Target, a bacterial D-aminoacyl-tRNA deacylase: MKLLIQRVSRASVFINNSLISEIENGLCVFIGFCKDDTEGIIEKGVKKLLNLRIFEDENNKMNKSVKDLNGEVLLISQFTLCADMNSGNRPSFDYAMKIENANILFEKFYDLVSKEIRIKKGVFRSLMDIQLVNHGPATFVLEIK

Starting minibinder: GADRMTVIYTEPSGRHRVYYLESTDFDDLTDRAVRIVEDADERFGRHLREARSPSDVLPPELQ

Modelled complex:
């Protein structure tokens, strides 16, 4: 499972120029599920995401988690994060099977986070325009096995 | 197994610096990632950056 994580002051999802979801201070998280991901990895990923101390404290030290800030998460499915895990370049059969299982795992990840903090999500398999302000300039790509 | 973290730092010039980290200890992994970002922020200063897609912040090999 791969998470592309950005600190944001604002992040928004648009479909056909319509606002679908929006957060303010928190994390914009792109999630990709790899071939061998199971439900057990989801629980590990949620705990690691919510305890990741990448927000500055009053001394400009990265000591606070998104939970410590009472921040929000915008969760967006991004299958291309795991596309290179297969021996070939994006076989169409792998997408079909991965897509059905990926939706189950995506919804589980969303549900587990929702028990802890406010979370919003994109629309699975939709063409989304994503606008964000990276409270920057770092991006963290976490791979959990 | 070991966890992996890729840290992508965008310098004011627009150059992306990429750091590859791996550890079986998640706290060690995050402390090393945080140190990279804090050292870079001290050197270059922190700034806000607008983006419209993951491709605006991903290395070409991840697009």
């Amino acid at each position: 499972m791969k998470l592309l994580i950005q600190r944001v002051s604002r992040a928004s999802v648009f479909i056909n120029n319509s606002l679908i979801s929006e957060i303010e201070n928190g994390l914009c998280v792109f999630i990709g599920f790899c071939k061998d991901d199971t439900e057990g990895i989801i629980e590990k990923g949620v705990k690691k995401l919510l305890n990741l101390r990448i927000f500055e404290d009053e001394n400009n030290k990265m000591n606070k988690s998104v939970k410590d800030l009472n921040g929000e998460v915008l969760l967006i499915s991004q299958f291309t994060l795991c596309a290179d895990m297969n021996s070939g370049n994006r076989p169409s059969f792998d997408y079909a099977m991965k897509i059905e299982n990926a939706n189950i795992l995506f919804e589980k990840f969303y549900d587990l986070v929702s028990k802890e903090i406010r979370i919003k999500k994109g629309v699975f398999r939709s063409l989304m325009d994503i606008q964000l302000v990276n409270h920057g300039p770092a991006t963290f790509v976490l791979e959990i096995k | 197994g070991a966890d992996r973290m890729t840290v992508i730092y965008t310098e004011p010039s627009g150059r992306h610096r990429v750091y590859y980290l791996e550890s079986t200890d998640f706290d060690d992994l995050t402390d090393r990632a945080v140190r990279i970002v804090e050292d870079a922020d001290e050197r270059f200063g922190r700034h806000l950056r607008e983006a419209r897609s993951p491709s605006d912040v991903l290395p070409p090999e991840l697009q």

The binder's first strand pairs with the target backbone from Pro137 to Glu143, and its third strand pairs with the stretch around Leu132 and Asn134. Its helix covers target Leu52, Met62 and Phe140, while its tail reaches target Leu4 and Phe30. Below, residues belong to the binder unless marked as the target's. All structures and binding effects here are computed predictions, not experimental measurements.

## Step 1: Positions 6, 37 and 49

The replacements are Thr6→Ile/Val37→Arg/Arg49→Trp. Thr6 and Arg49 form backbone hydrogen bonds with target Val141 and Asn134, and Val37 nestles against target Met62, Ala138 and Phe140. Predicted affinity decreases sharply. Both bonds survive, but Arg37 brings its charge near target Arg7, and Thr10 loses its bond to target Pro137. Repulsion and crowding may contribute.

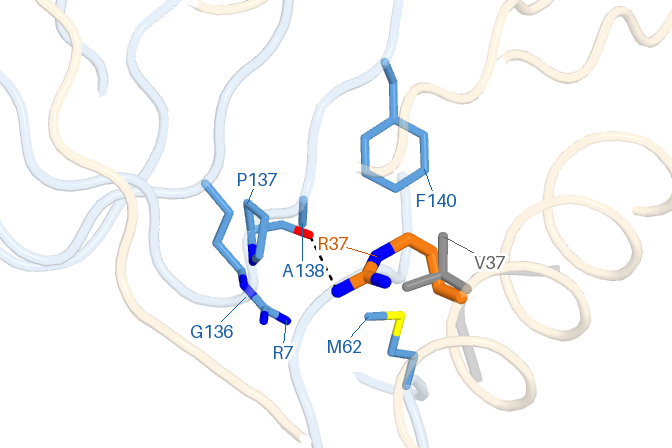
Val37→Arg near target Arg7, Met62 and Phe140, with the old side chain gray, the new orange and the target blue. These views use one predicted model apiece and draw its polar contacts as dashes; the discussion ignores those that don't recur across predictions.

## Step 2: Position 37

Val37→Tyr alone changes the same nonpolar contact. The variant is predicted to bind much more weakly, and its placement is uncertain. The space beside target Met62 and Phe140 is probably too small for a ring.

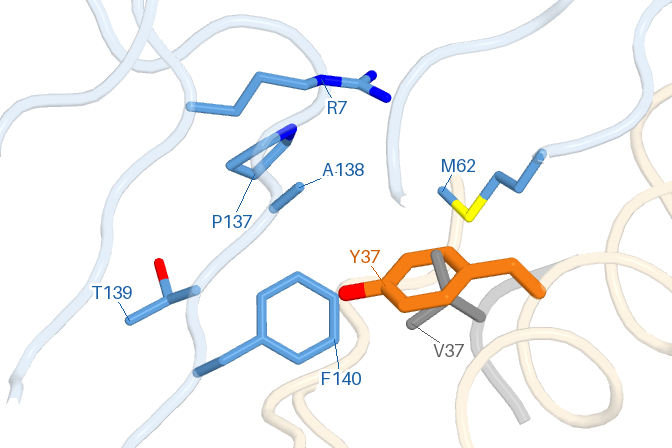
Val37→Tyr with target Met62, Ala138 and Phe140.

## Step 3: Position 49

Arg49→Phe alters a residue that holds target Asn134 only through the backbone. Predicted affinity increases, making this the running best. Phe49 keeps the bond and lays its ring against target Asn134 and Pro137. The added buried surface likely outweighs the loss of His47's bond to target Gly136.

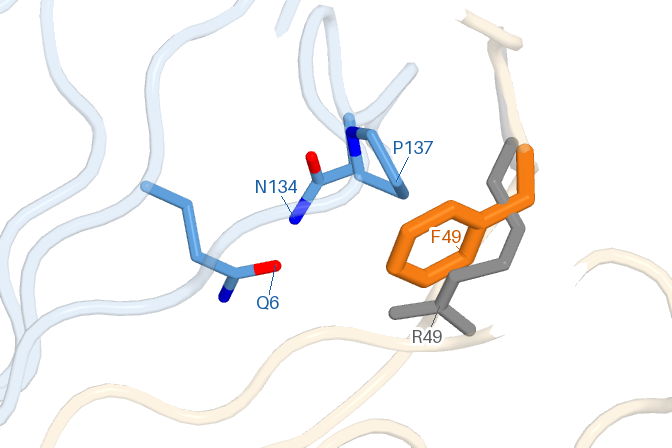
Arg49→Phe with target Asn134 and Pro137.

## Step 4: Positions 4, 34 and 57

In Arg4→Trp/Val34→Tyr/Val57→Leu, the outgoing arginine forms a salt bridge with target Glu143, Val34 meets target Met62, and Val57 touches target Leu4, Gln6 and Thr139. The combination is computed to be unfavorable. Leu57 shifts toward target Phe30 and Leu132, the salt bridge disappears, and Glu38 releases target Met62, perhaps displaced by Tyr34.

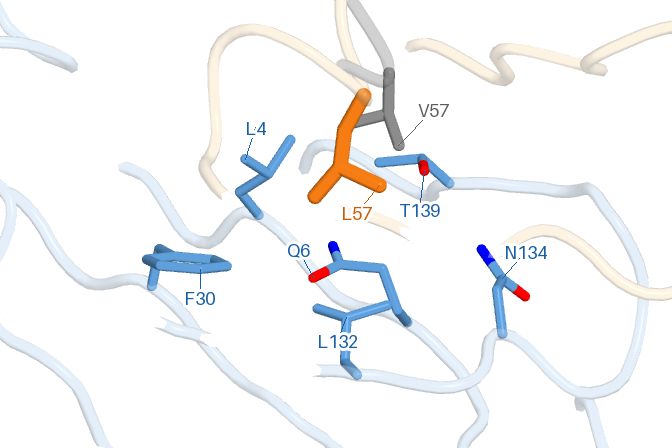
Val57→Leu with target Gln6, Phe30 and Leu132.

## Step 5: Position 26

Phe26→Trp enlarges a ring resting on target Lys48 and Leu142. Predicted affinity is lower. Trp26 keeps both partners, while Met5 moves from target Phe140 to Leu142. These contacts offer no clear explanation.

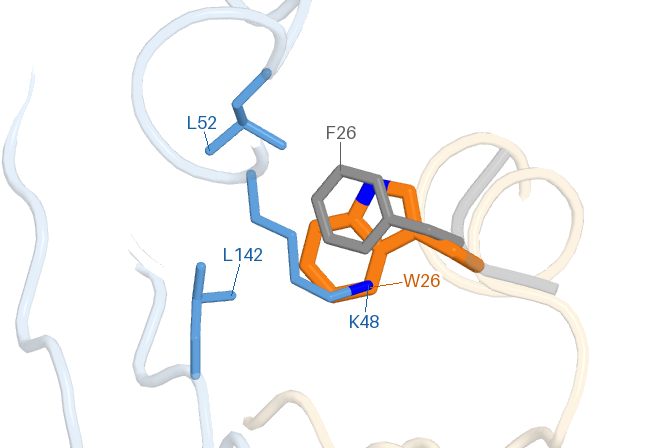
Phe26→Trp with target Lys48, Leu52 and Leu142.

## Step 6: Positions 29, 46 and 48

Next comes Leu29→Gln/Arg46→Gln/Leu48→Phe. Leu29 grazes target Leu142, and Leu48 lies on target Val133 and His135. Arg46 forms a salt bridge with target Glu56 and hydrogen bonds to the backbone of target His135 and Gly136. The set is predicted to be severely damaging, and no reliable complex emerges. Neutral glutamine cannot supply the salt bridge, which is one possible cause.

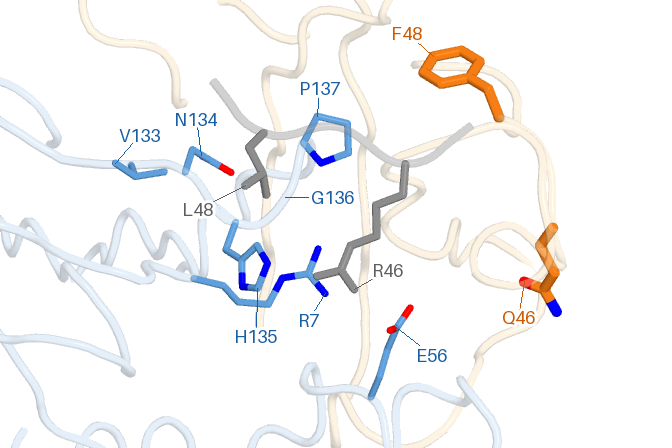
Arg46→Gln/Leu48→Phe, laid onto the earlier pose, with target Glu56, Val133 and His135.

## Step 7: Positions 3, 5 and 33

Asp3→Glu/Met5→Val/Ala33→Gly changes the salt-bridge partner of target Lys48 and two neighbors of target Phe140, of which Ala33 makes only slight contact. Predicted affinity is far lower, and the binding geometry is unresolved. Glycine may destabilize the helix, while the smaller side chains could leave a gap.

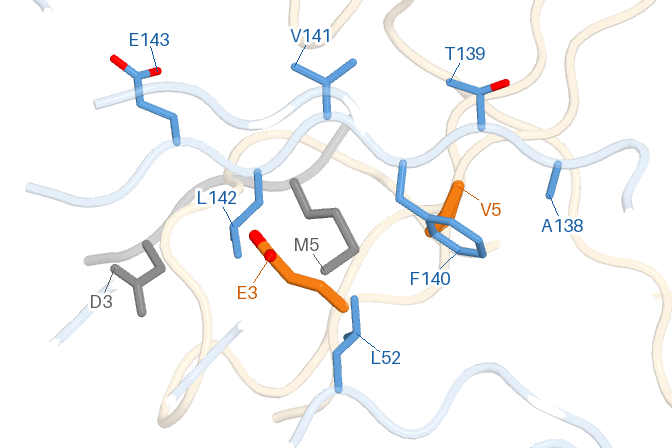
Asp3→Glu/Met5→Val, laid onto the earlier pose, with target Phe140 and Leu142.

## Step 8: Position 3

Asp3→Gly removes the carboxylate paired with target Lys48. This design is predicted to bind far more weakly. Gly3 makes no lasting contact, and Arg46 loses its bond to target Gly136. The salt bridge probably secures the strand's end, although glycine's flexibility may also matter.

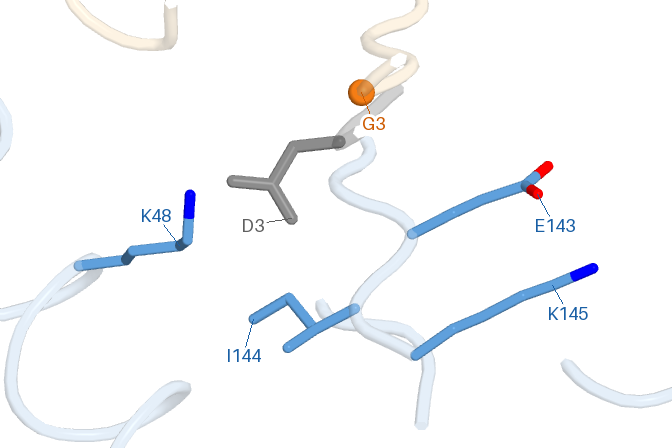
Asp3→Gly with target Lys48 and Lys145.

## Step 9: Positions 6, 34 and 48

Thr6→Ile/Val34→Ala/Leu48→Ala involves residues touching target Val141, Met62, and Val133 and His135, respectively. The variant is predicted to bind more tightly and becomes the running best. Ile6 adds side-chain packing to its backbone bond with target Val141, while the alanines still reach target Met62 and His135. Better nonpolar contact or relieved crowding could explain the gain, but the replacements are not separated.

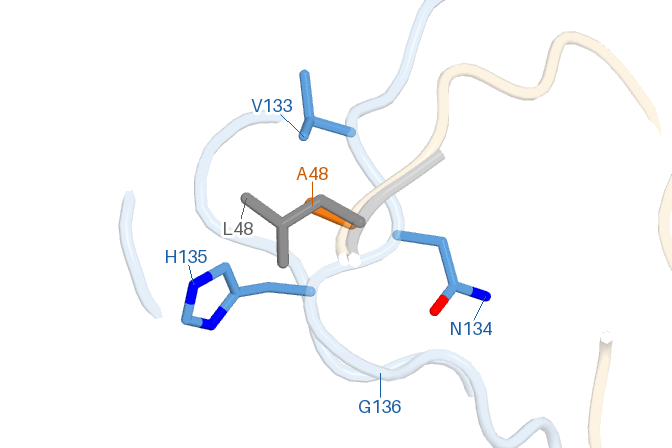
Leu48→Ala with target Val133 and His135.

## Step 10: Positions 4, 38 and 58

The replacements are Arg4→Glu/Glu38→Arg/Leu58→Ser. Arg4 pairs with target Glu143, Glu38 contacts target Lys61 and Met62, and Leu58 covers target Leu4. The result is computed to be strongly unfavorable, with no dependable pose. Both charge reversals would bring like charges together, and serine is a poor substitute for a hydrophobic contact.

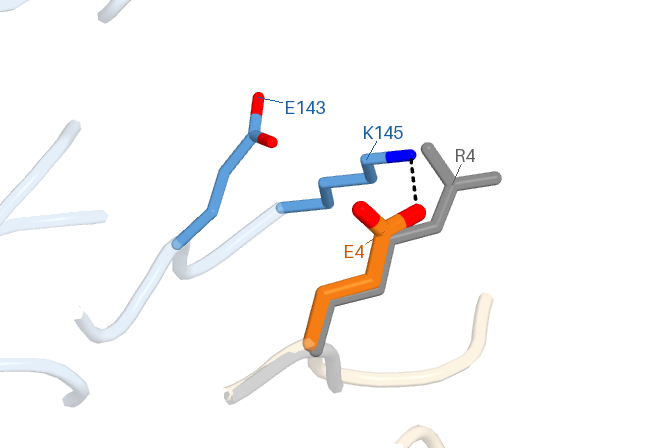
Arg4→Glu with target Glu143 and Lys145.

## Step 11: Positions 16, 51 and 54

In His16→Lys/Ala51→Val/Pro54→Leu, the histidine has no stable target contact, Ala51 bonds and packs with target Leu132, and Pro54 sits against target Leu4, Phe30 and Gln78. Predicted affinity is higher, and all three are carried forward. The partners at these positions are unchanged. Larger nonpolar side chains may fill the surface more completely, and valine suits a strand, though individual contributions are unknown.

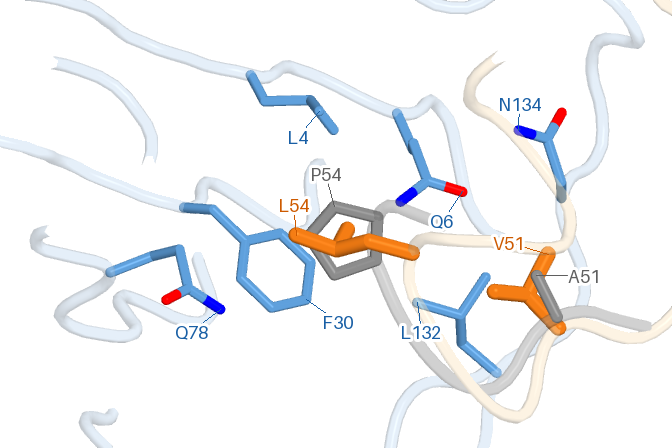
Ala51→Val/Pro54→Leu with target Leu4, Phe30 and Leu132.

## Step 12: Positions 38, 51 and 54

Glu38→Gln/Val51→Glu/Leu54→Met revisits the contact with target Lys61 and Met62, along with the patch around target Leu132, Leu4 and Phe30. Predicted affinity decreases greatly. Gln38 trades its partners for the backbone of target Asn60, and Met54 loses target Leu4. Glu51 gains a hydrogen bond to target Gln6, but placing a charge against leucine is probably costly.

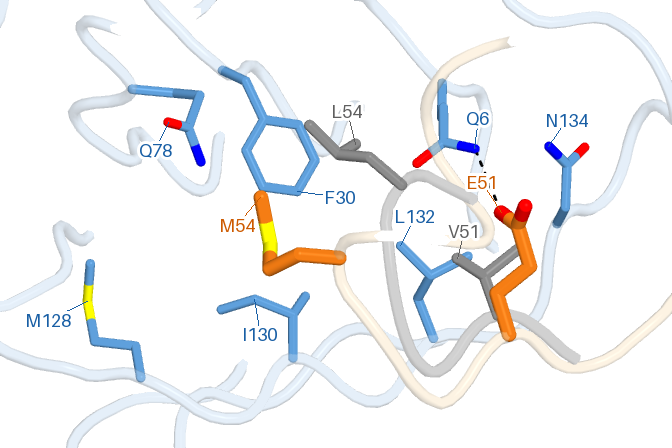
Val51→Glu/Leu54→Met with target Gln6, Phe30 and Leu132.

## Step 13: Position 61

Glu61→Trp changes a tail residue that only brushes target Met85. The replacement is predicted to be tolerated, and the running best stands. Trp61 finds no consistent partner, so its hydrophobic surface apparently goes unused.

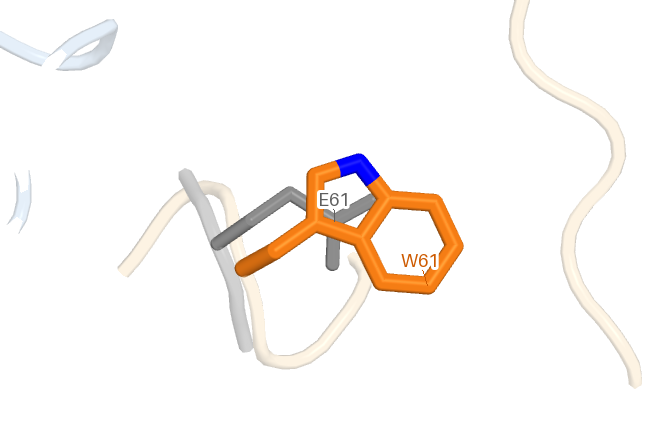
Glu61→Trp, with no target residue close enough to draw.

## Step 14: Positions 33, 46 and 47

Ala33→Asn/Arg46→Thr/His47→Met affects a marginal contact with target Phe140, the arginine linking target Glu56 to the His135–Gly136 backbone, and a histidine on target Pro137. Much weaker binding is predicted, and the complex is poorly defined. Threonine has neither arginine's reach nor its charge, though asparagine in the helix could also be responsible.

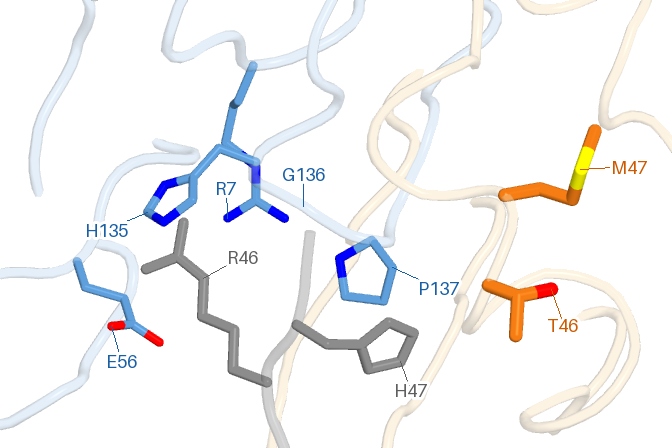
Arg46→Thr/His47→Met, laid onto the earlier pose, with target Glu56, Gly136 and Pro137.

## Step 15: Positions 8, 37 and 62

Ile8→Val/Val37→Ala/Leu62→Val shortens three side chains. Ile8 bonds to the backbone of target Thr139, Val37 contacts target Met62, Ala138 and Phe140, and Leu62 skims target Met85. Predicted affinity is essentially unchanged, and the set is not retained. Val8 keeps the bond, Ala37 touches only target Met62, and Ala33 now packs against target Phe140, possibly compensating. Position 37 seems to accept shrinking more readily than enlargement.

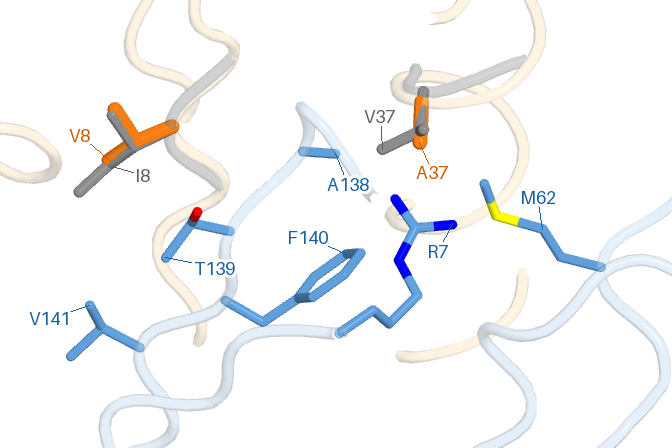
Val37→Ala/Ile8→Val with target Met62, Thr139 and Phe140.

## Step 16: Positions 24, 48 and 63

In Thr24→Ala/Ala48→Glu/Gln63→Arg, the threonine has no persistent partner, Ala48 touches target His135, and Gln63 lightly meets target Met85 and Pro91. The combination is predicted to be tolerated but does not displace the running best. Glu48 forms hydrogen bonds with target Ser9 and His135, which may merely repay the cost of shedding water.

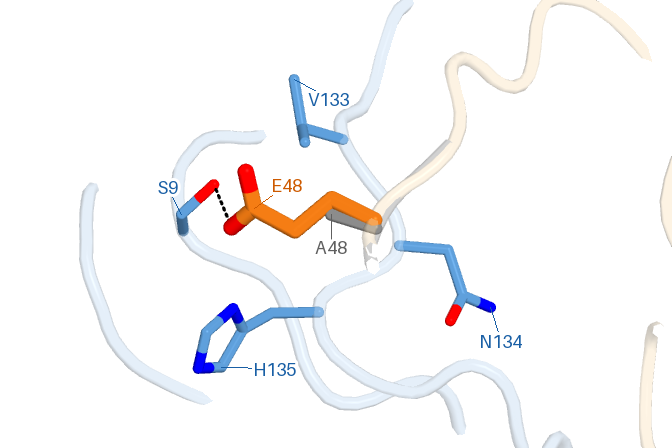
Ala48→Glu with target Ser9, Val133 and His135.

## Step 17: Positions 46, 58 and 61

Arg46→Met/Leu58→His/Glu61→Lys alters the partners of target Glu56 and Leu4, plus the tail residue near target Met85. Predicted affinity is much lower, and the binder cannot be placed with confidence. Methionine cannot reproduce arginine's polar bonds, and histidine is less hydrophobic than leucine, so either could contribute.

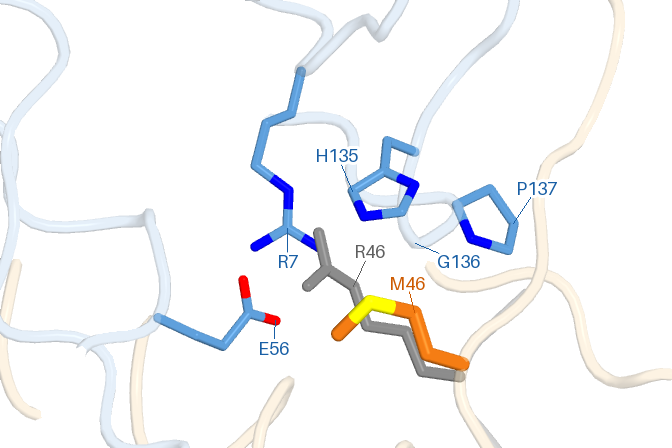
Arg46→Met with target Glu56, His135 and Gly136.

## The resulting design

The overall best comes from step 11 and combines Thr6→Ile/His16→Lys/Val34→Ala/Leu48→Ala/Arg49→Phe/Ala51→Val/Pro54→Leu. It is predicted to bind much more tightly than the starting design, with a confidently modelled interface.

Its sequence is: GADRMIVIYTEPSGRKRVYYLESTDFDDLTDRAARIVEDADERFGRHAFEVRSLSDVLPPELQ

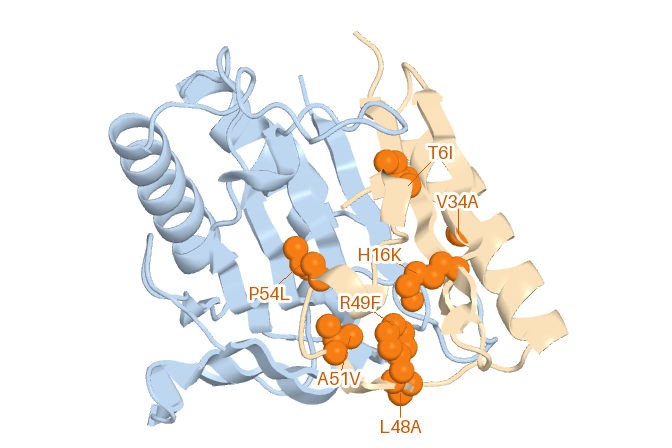
The final complex, with the target pale blue, the binder pale orange and side chains that differ from the start as orange spheres.

## What the target wants

The predictions favor two binder strands paired with the target backbone, through positions 4, 6, 8 and 10 and positions 49 and 51. Phenylalanine at 49 supplies the one isolated gain, covering target Asn134 and Pro137. Nonpolar Ile6, Val51 and Leu54 against target Val141, Leu132 and Phe30 are supported as parts of combinations. Along the helix, the models prefer phenylalanine to tryptophan at 26, and small side chains at 34 and 37.

They also favor keeping Asp3, Arg4 and Arg46 opposite target Lys48, Glu143 and Glu56, together with Glu38 and Leu58. Only Asp3 is tested alone, but every variant replacing any of these has lower predicted affinity. The changes to avoid are bulk at 37, lost salt bridges and, more tentatively, charge at 51. Position 48 accepts alanine or glutamate, while the changes tried at 61 to 63 offer no predicted gain.